# Designing a minibinder against a COQ10 START domain protein

A tryptophan sits at the heart of this site, on a helical stretch of the target, a coenzyme Q-binding protein COQ10 START domain-containing protein from Gammaproteobacteria. An 80-residue minibinder meets that stretch and the neighboring strands and loops, mainly through its first two helices. All structures here, and every shift in binding, come from computation and have not been checked by measurement.

Target sequence: MPVQQTSRLLPYRSDQLFQLVLDIEHYPEFVPGYRRARIVRRGDDALDVEQTVGFGPATFTFHSTAEFQAPARIFIRATDGPFRRLDVEWRFVEEAGGCRVSAETHYQLHGLLAPVLAGWLDFLVPRLLDAFAARAAKLYAAEA

Starting binder: MPELSRSELRQILDAIQGIFAEAFRAGFSPEELAELARPLSSRVPELAEEIAVIFRAIDRLGIEGMRRESNAAFDRRFPQ

The tryptophan is the target's Trp120. Around it, the target offers nonpolar Phe55, Leu112, Val116 and Phe123, along with charged Arg35, Asp122 and Arg127. Each design makes changes to the working design, meaning the best binder so far, and is compared with it. Changed residues always belong to the binder, and the residues they touch to the target.

## I19F and E22S

In helix 1, Ile19 rests against Phe55, Val116 and Trp120. Glu22 touches Trp120, forms a salt bridge with the target's Arg35 and hydrogen-bonds to the backbone of its Gly33.

This variant is predicted to perform worse than the working design. Phe19 keeps the same partners, but Ser22 touches only Phe55, and the binder's Ala23 and Leu36 leave Trp120. The lost charge pair, crowding by the new ring, or both could be responsible.

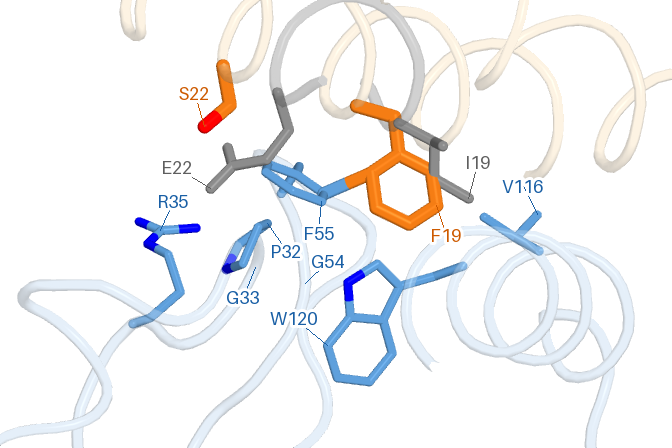
I19F and E22S near the target's Gly33, Arg35, Phe55, Val116 and Trp120, with old side chains gray, new ones orange and target residues blue. Only one of the repeated predictions is pictured each time, with dashes for its possible hydrogen bonds; the text counts only contacts that most of the models share.

## D14R and I19L

Asp14, in helix 1, only grazes Pro57, while Ile19 lies against Phe55, Val116 and Trp120.

Predicted binding holds steady, so the working design stays. Arg14 is just as peripheral, which probably makes the charge reversal harmless. Leu19 loses Val116 but keeps both aromatic partners, suggesting that a similarly sized aliphatic side chain can serve here.

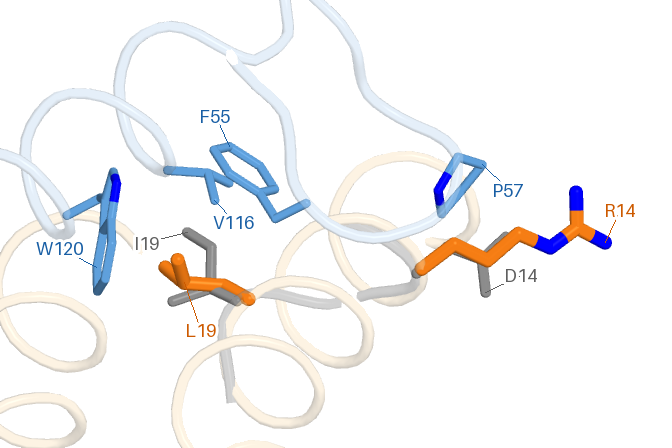
I19L and D14R with the target's Phe55, Pro57, Val116 and Trp120.

## E8Q and L40I

Glu8 in helix 1 leans on Leu112, and Leu40 in helix 2 covers Val116 and Gly119.

The modelled complex seems just as tightly bound, and neither change is kept. Gln8 still meets Leu112, a contact that should not need a charge. Ile40 gives up Val116 but remains over Gly119, where the absence of a side chain lets a nonpolar group approach the target's helix closely.

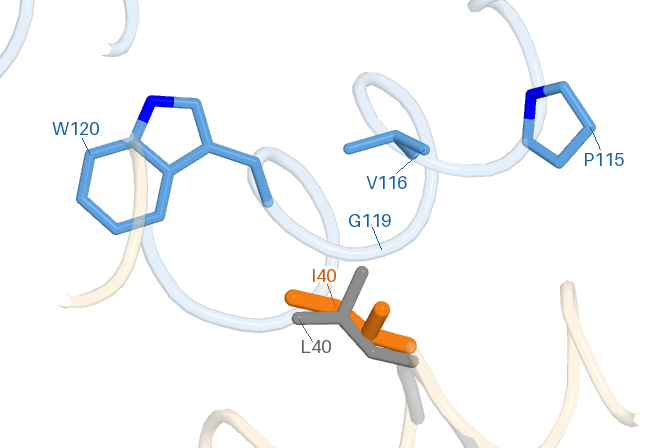
L40I beside the target's Pro115, Val116, Gly119 and Trp120.

## A15W and R43T

Ala15, in helix 1, nestles among Phe55, Leu113 and Val116. Arg43, in helix 2, lies along Pro115 and Ala118 and forms a salt bridge with Asp122.

The prediction is a large impairment. Trp15 reaches additional residues, including Pro57, Ala58 and Leu117, but the binder's Glu22 comes away from Gly33 and Trp120. Thr43 hydrogen-bonds to the Pro115 backbone and loses Asp122. The bulky indole may be displacing helix 1, with the missing salt bridge adding to the cost.

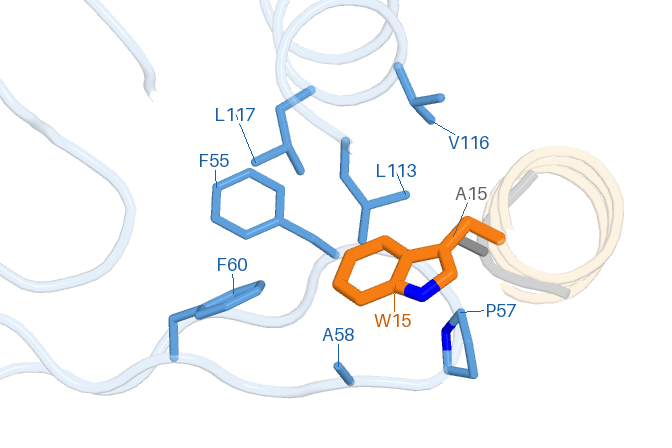
A15W among the target's Phe55, Pro57, Ala58, Leu113, Val116 and Leu117.

## R25D and E32D

Arg25 in helix 1 has no lasting contact with the target. The binder's Glu32, in helix 2, touches Phe123 and lies near the like-charged Asp130.

In the models, the pair appears neutral and is set aside. Asp25 also stays clear of the target. The shorter Asp32 keeps Phe123 and pairs with Arg127, but the binder's Glu35 loses its own bridge to that arginine, so one charge pair may simply replace another.

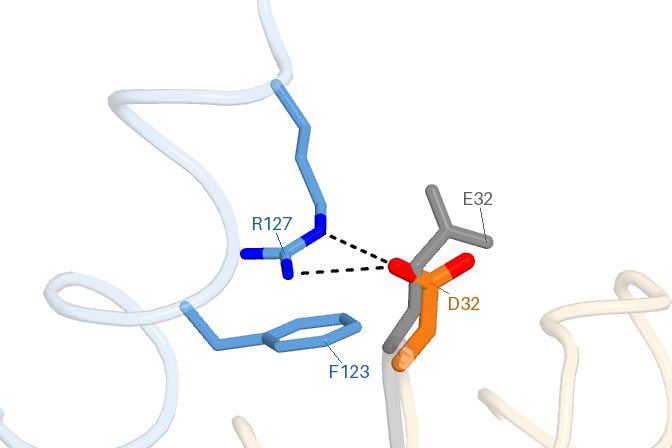
E32D next to the target's Phe123 and Arg127.

## F28L and R43K

Phe28, in the loop between the helices, touches the target's Pro32, Phe123 and Arg127. Arg43 supplies the salt bridge to Asp122.

Computed binding comes out about equal, leaving the working design as it is. Leu28 retains only Phe123, which may be the contact that matters most there. Lys43 reproduces arginine's packing and salt bridge, as suits another long, positive side chain.

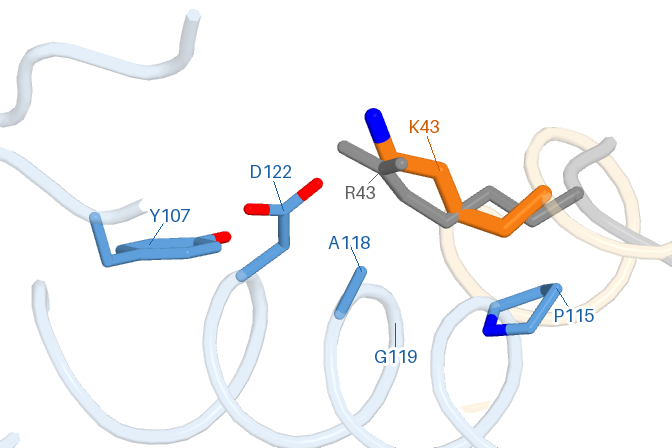
R43K with the target's Pro115, Ala118 and Asp122.

## L4F and V44L

Leu4, in the loop before helix 1, brushes Leu112. Val44, just past helix 2, sits on Pro115.

The variant is predicted to perform on par with the working design and is not adopted. Phe4 settles onto Leu112, and Leu44 stays on Pro115. Extra nonpolar bulk at these edges seems to buy little.

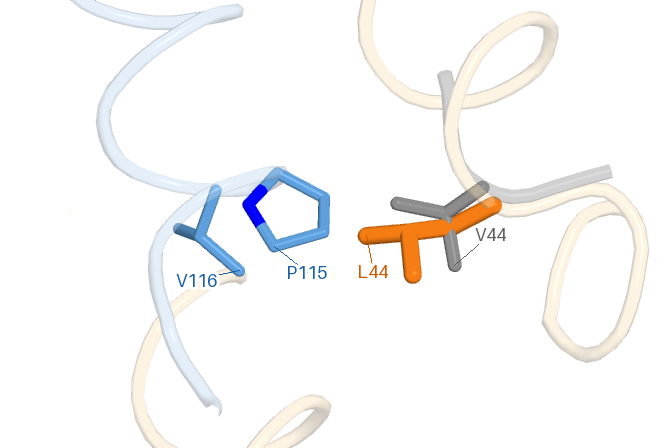
V44L near the target's Pro115 and Val116.

## I16L and E32D

Ile16 in helix 1 contacts Val116, and the binder's Glu32 lies on Phe123, close to Asp130.

Predicted binding improves, and this becomes the working design. Leu16 still contacts Val116, while Asp32 again takes over the Arg127 salt bridge from the binder's Glu35. Because E32D was neutral alongside R25D, the gain may involve leucine, which favors helices more than isoleucine does. Alternatively, R25D may have masked a benefit of easing repulsion from Asp130. Neither change is tested alone.

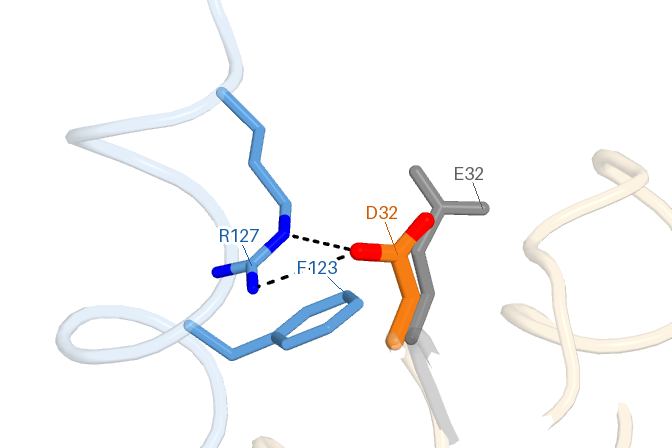
E32D with the target's Phe123 and Arg127.

## Q11L and R43Y

Gln11 in helix 1 lies against Leu112. In the working design, Arg43 touches Ala118 and pairs with Asp122.

The modelled complex seems no tighter or looser, so both changes are dropped. Leu11 keeps Leu112. Tyr43 spreads across Pro115, Ala118 and Gly119 and hydrogen-bonds to Asp122, plausibly making up for the salt bridge.

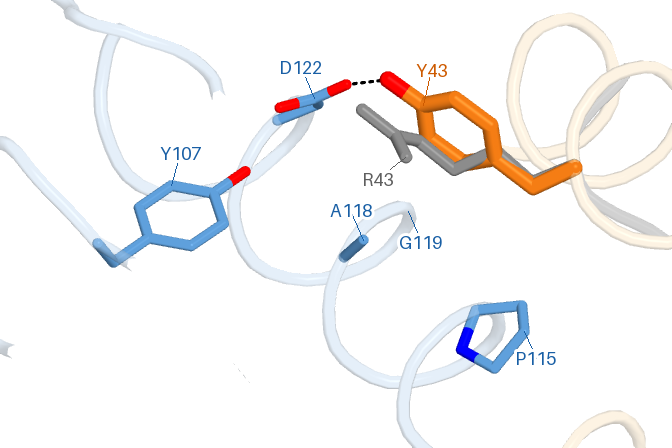
R43Y along the target's Pro115, Ala118, Gly119 and Asp122.

## G18R and R43F

Gly18, in helix 1, sits just within reach of Phe55 and Gly56. Arg43 is again paired with Asp122.

A severe impairment is predicted. Phe43 covers much the same surface as tyrosine but has no hydroxyl to offer Asp122. Arg18 presses on Phe55, and the binder's Glu22 shifts its backbone hydrogen bond from Gly33 to Gly56. Crowding at position 18 and an acid left without its partner are both plausible causes.

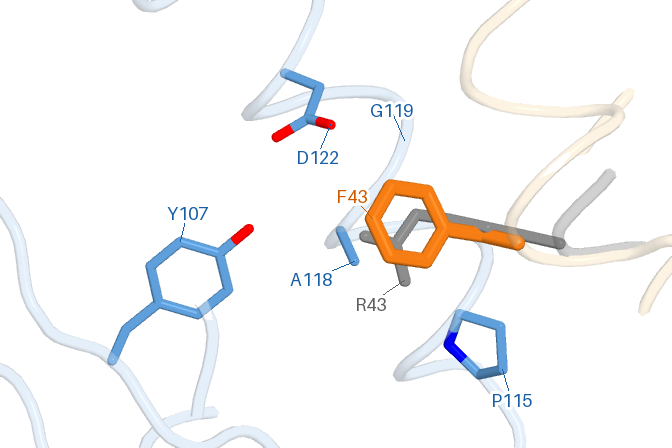
R43F beside the target's Pro115, Ala118, Gly119 and Asp122.

## L4G and F28I

Leu4 makes only glancing contact with Leu112, while Phe28 spans the target's Pro32, Phe123 and Arg127.

In the models, these changes appear to compromise binding. Gly4 has no stable contact, Ile28 keeps only Phe123, and the binder's Glu22 and Ala23 lose Trp120. Leu28 shed the same partners without a penalty, so that loss alone is an unlikely explanation. Isoleucine's branching or glycine's flexibility may unsettle the loops.

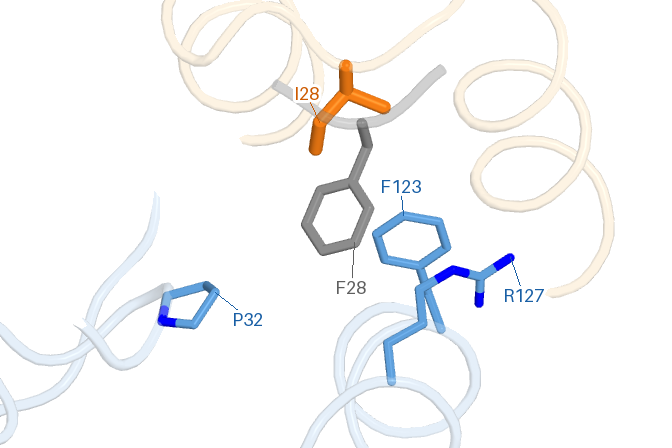
F28I with the target's Pro32, Phe123 and Arg127.

## Q11N and L36K

Gln11 touches Leu112. Leu36, in helix 2, lies against the rings of Trp120 and Phe123.

Computed binding comes out far weaker, and the binder cannot be placed reliably enough to read new contacts. The likelier culprit is Lys36, which would bring a charge into an aromatic patch, although Asn11 may contribute.

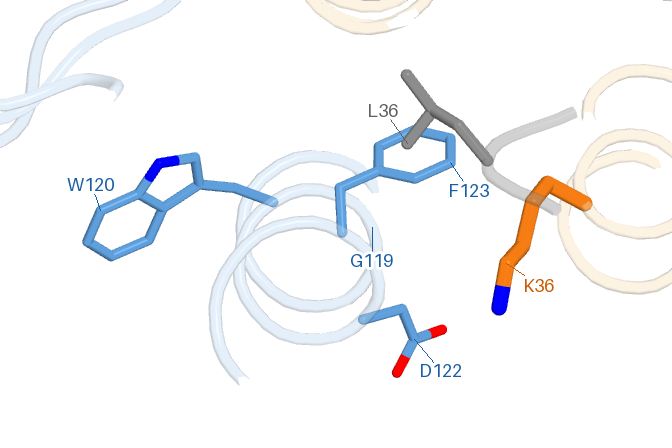
L36K near the target's Gly119, Trp120, Asp122 and Phe123.

## A15Y and A23V

Both alanines are in helix 1, with Ala15 facing Phe55, Leu113 and Val116, and Ala23 facing Trp120.

The variant is predicted to perform much worse than the working design. Tyr15 gains Ala58 but loses Val116, and Val23 adds Phe123, while the binder's Glu22 and Leu36 lose Trp120. As with Trp15, added bulk may hold the binder away from the central tryptophan.

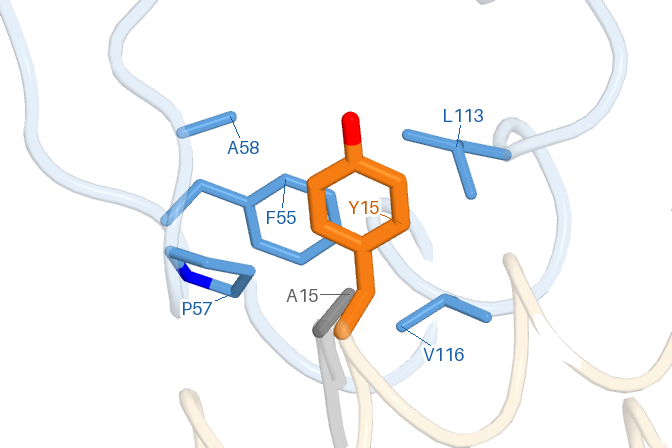
A15Y among the target's Phe55, Ala58, Leu113 and Val116.

## I12Y and I19K

Ile12 in helix 1 touches Leu112, and Ile19 occupies the patch formed by Phe55, Val116 and Trp120.

Predicted binding deteriorates. Tyr12 extends to Leu113, Pro115 and Val116 and hydrogen-bonds to the Leu112 backbone. Lys19 stays between the aromatic rings, where the cost of burying a charge may outweigh anything the tyrosine adds.

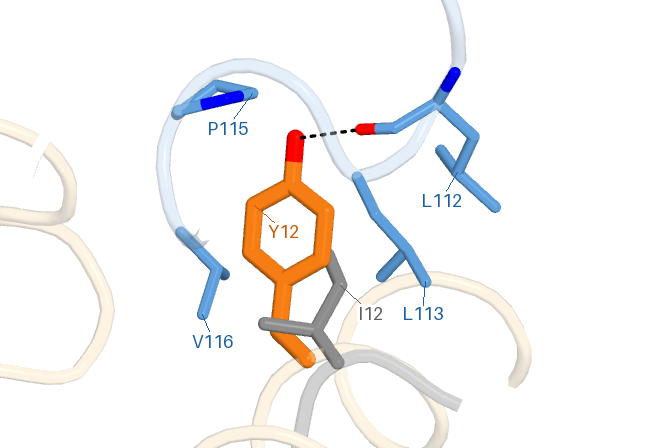
I12Y with the target's Leu112, Leu113, Pro115 and Val116.

## L36N and L40A

These leucines lie a turn apart in helix 2, Leu36 on Trp120 and Phe123, and Leu40 on Val116 and Gly119.

The modelled complex seems far more loosely bound. Asn36 retains only Phe123, and Ala40 no longer holds any contact. Together they probably strip helix 2 of the nonpolar ridge that seats it on the target.

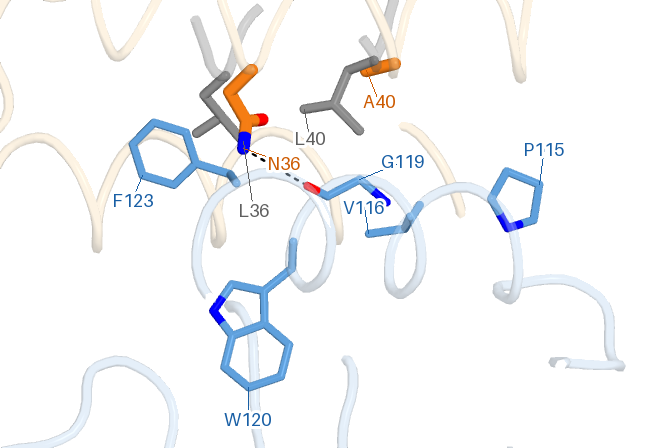
L36N and L40A opposite the target's Val116, Gly119, Trp120 and Phe123.

## L4Q and A15T

Leu4 skims Leu112, and Ala15 fits among Phe55, Leu113 and Val116.

The prediction is an improvement, and both changes enter the working design. Gln4 remains peripheral. Thr15 touches Ala58 and Val116, while the binder's Glu22 gains Phe55 and gives up Trp120 and its hydrogen bond to Gly33. Threonine may fill a space too small for aromatic rings, but the contacts do not clearly explain the gain.

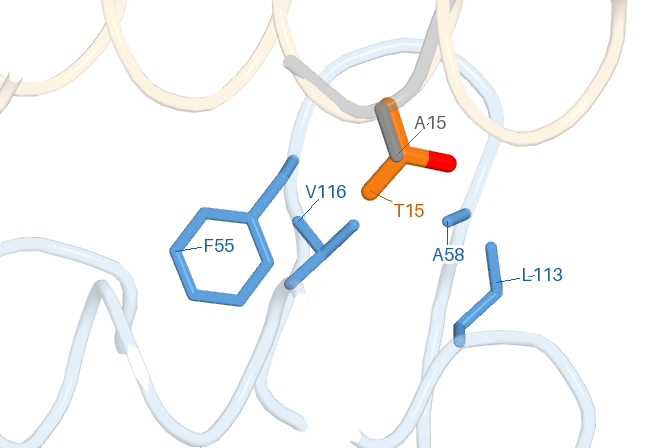
A15T with the target's Phe55, Ala58, Leu113 and Val116.

## T15A and P39K

Thr15 now touches Ala58 and Val116, and Pro39 in helix 2 rests on Asp122.

In the models, this pair appears to weaken binding. Ala15 recovers its earlier partners, but the binder's Asp14 loses Pro57 and its Ala26 loses Pro32. Lys39 touches Asp122 and Phe123 without forming a salt bridge. The result fits a preference for Thr15, though replacing proline could also reshape helix 2.

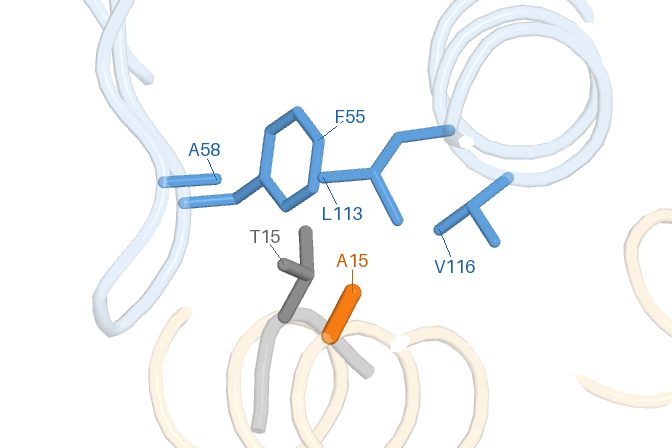
T15A beside the target's Phe55, Ala58, Leu113 and Val116.

## G18A and I19A

Gly18 lightly touches Phe55 and Gly56, next to Ile19 on Phe55, Val116 and Trp120.

Computed binding comes out much weaker than for the working design. Ala18 meets Pro57, Ala19 keeps only Phe55, and the binder's Thr15 loses Ala58 and Val116. Shrinking residue 19 probably leaves a gap at the center, and the added methyl at 18 may shift the helix.

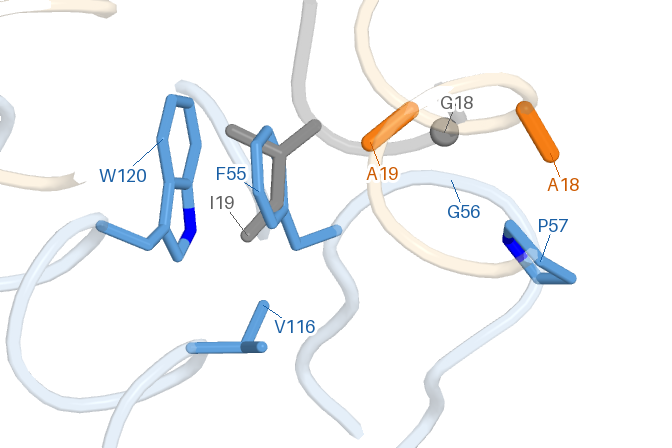
I19A and G18A with the target's Phe55, Gly56, Pro57, Val116 and Trp120.

## G18A and R43Y

Gly18 lies at the edge of Phe55 and Gly56, while Arg43 covers Pro115 and Ala118 and pairs with Asp122.

The variant is predicted to perform worse than the working design. Tyr43 again hydrogen-bonds to Asp122. Ala18 contacts Phe55, and the binder's Asp14 and Thr15 lose Pro57 and Ala58, respectively. Since R43Y was tolerated in an earlier background, suspicion falls on Ala18, where even a methyl may be too much.

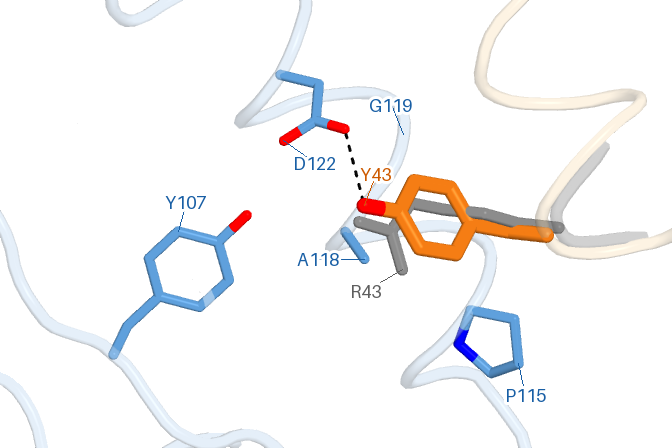
R43Y against the target's Pro115, Ala118, Gly119 and Asp122.

## What this target wants from a binder

The best design carries L4Q, A15T, I16L and E32D. It is predicted to bind better than the starting binder, with a confidently modelled interface.

Final binder: MPEQSRSELRQILDTLQGIFAEAFRAGFSPEDLAELARPLSSRVPELAEEIAVIFRAIDRLGIEGMRRESNAAFDRRFPQ

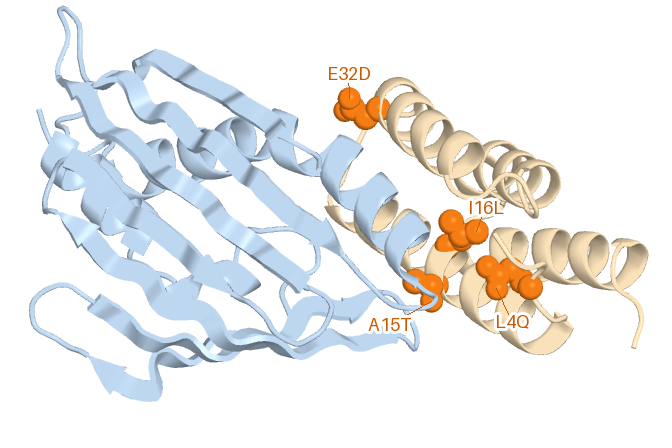
The final complex, with the target pale blue, the binder pale orange and side chains that differ from the start as orange spheres.

The predictions favor medium-sized aliphatic side chains at binder positions 19, 36 and 40, covering the target's Phe55, Val116, Gly119, Trp120 and Phe123. Leucine at binder position 16 and phenylalanine or leucine at 28 extend that surface. Along helix 1, the models favor a close fit, with threonine at 15 and glycine at 18.

Around this core, the favored binder has Glu22 paired with the target's Arg35, Asp32 with its Arg127, and Arg43 with its Asp122. Lysine, and possibly tyrosine, can stand in at 43. Binder positions 8, 14, 25 and 44 tolerate the substitutions tried.

The predictions argue against charged or shortened side chains in the core, aromatic rings at 15, any added bulk at 18, and leaving the target's Asp122 without a polar partner. Because every change was tested as part of a pair, these preferences remain inferences.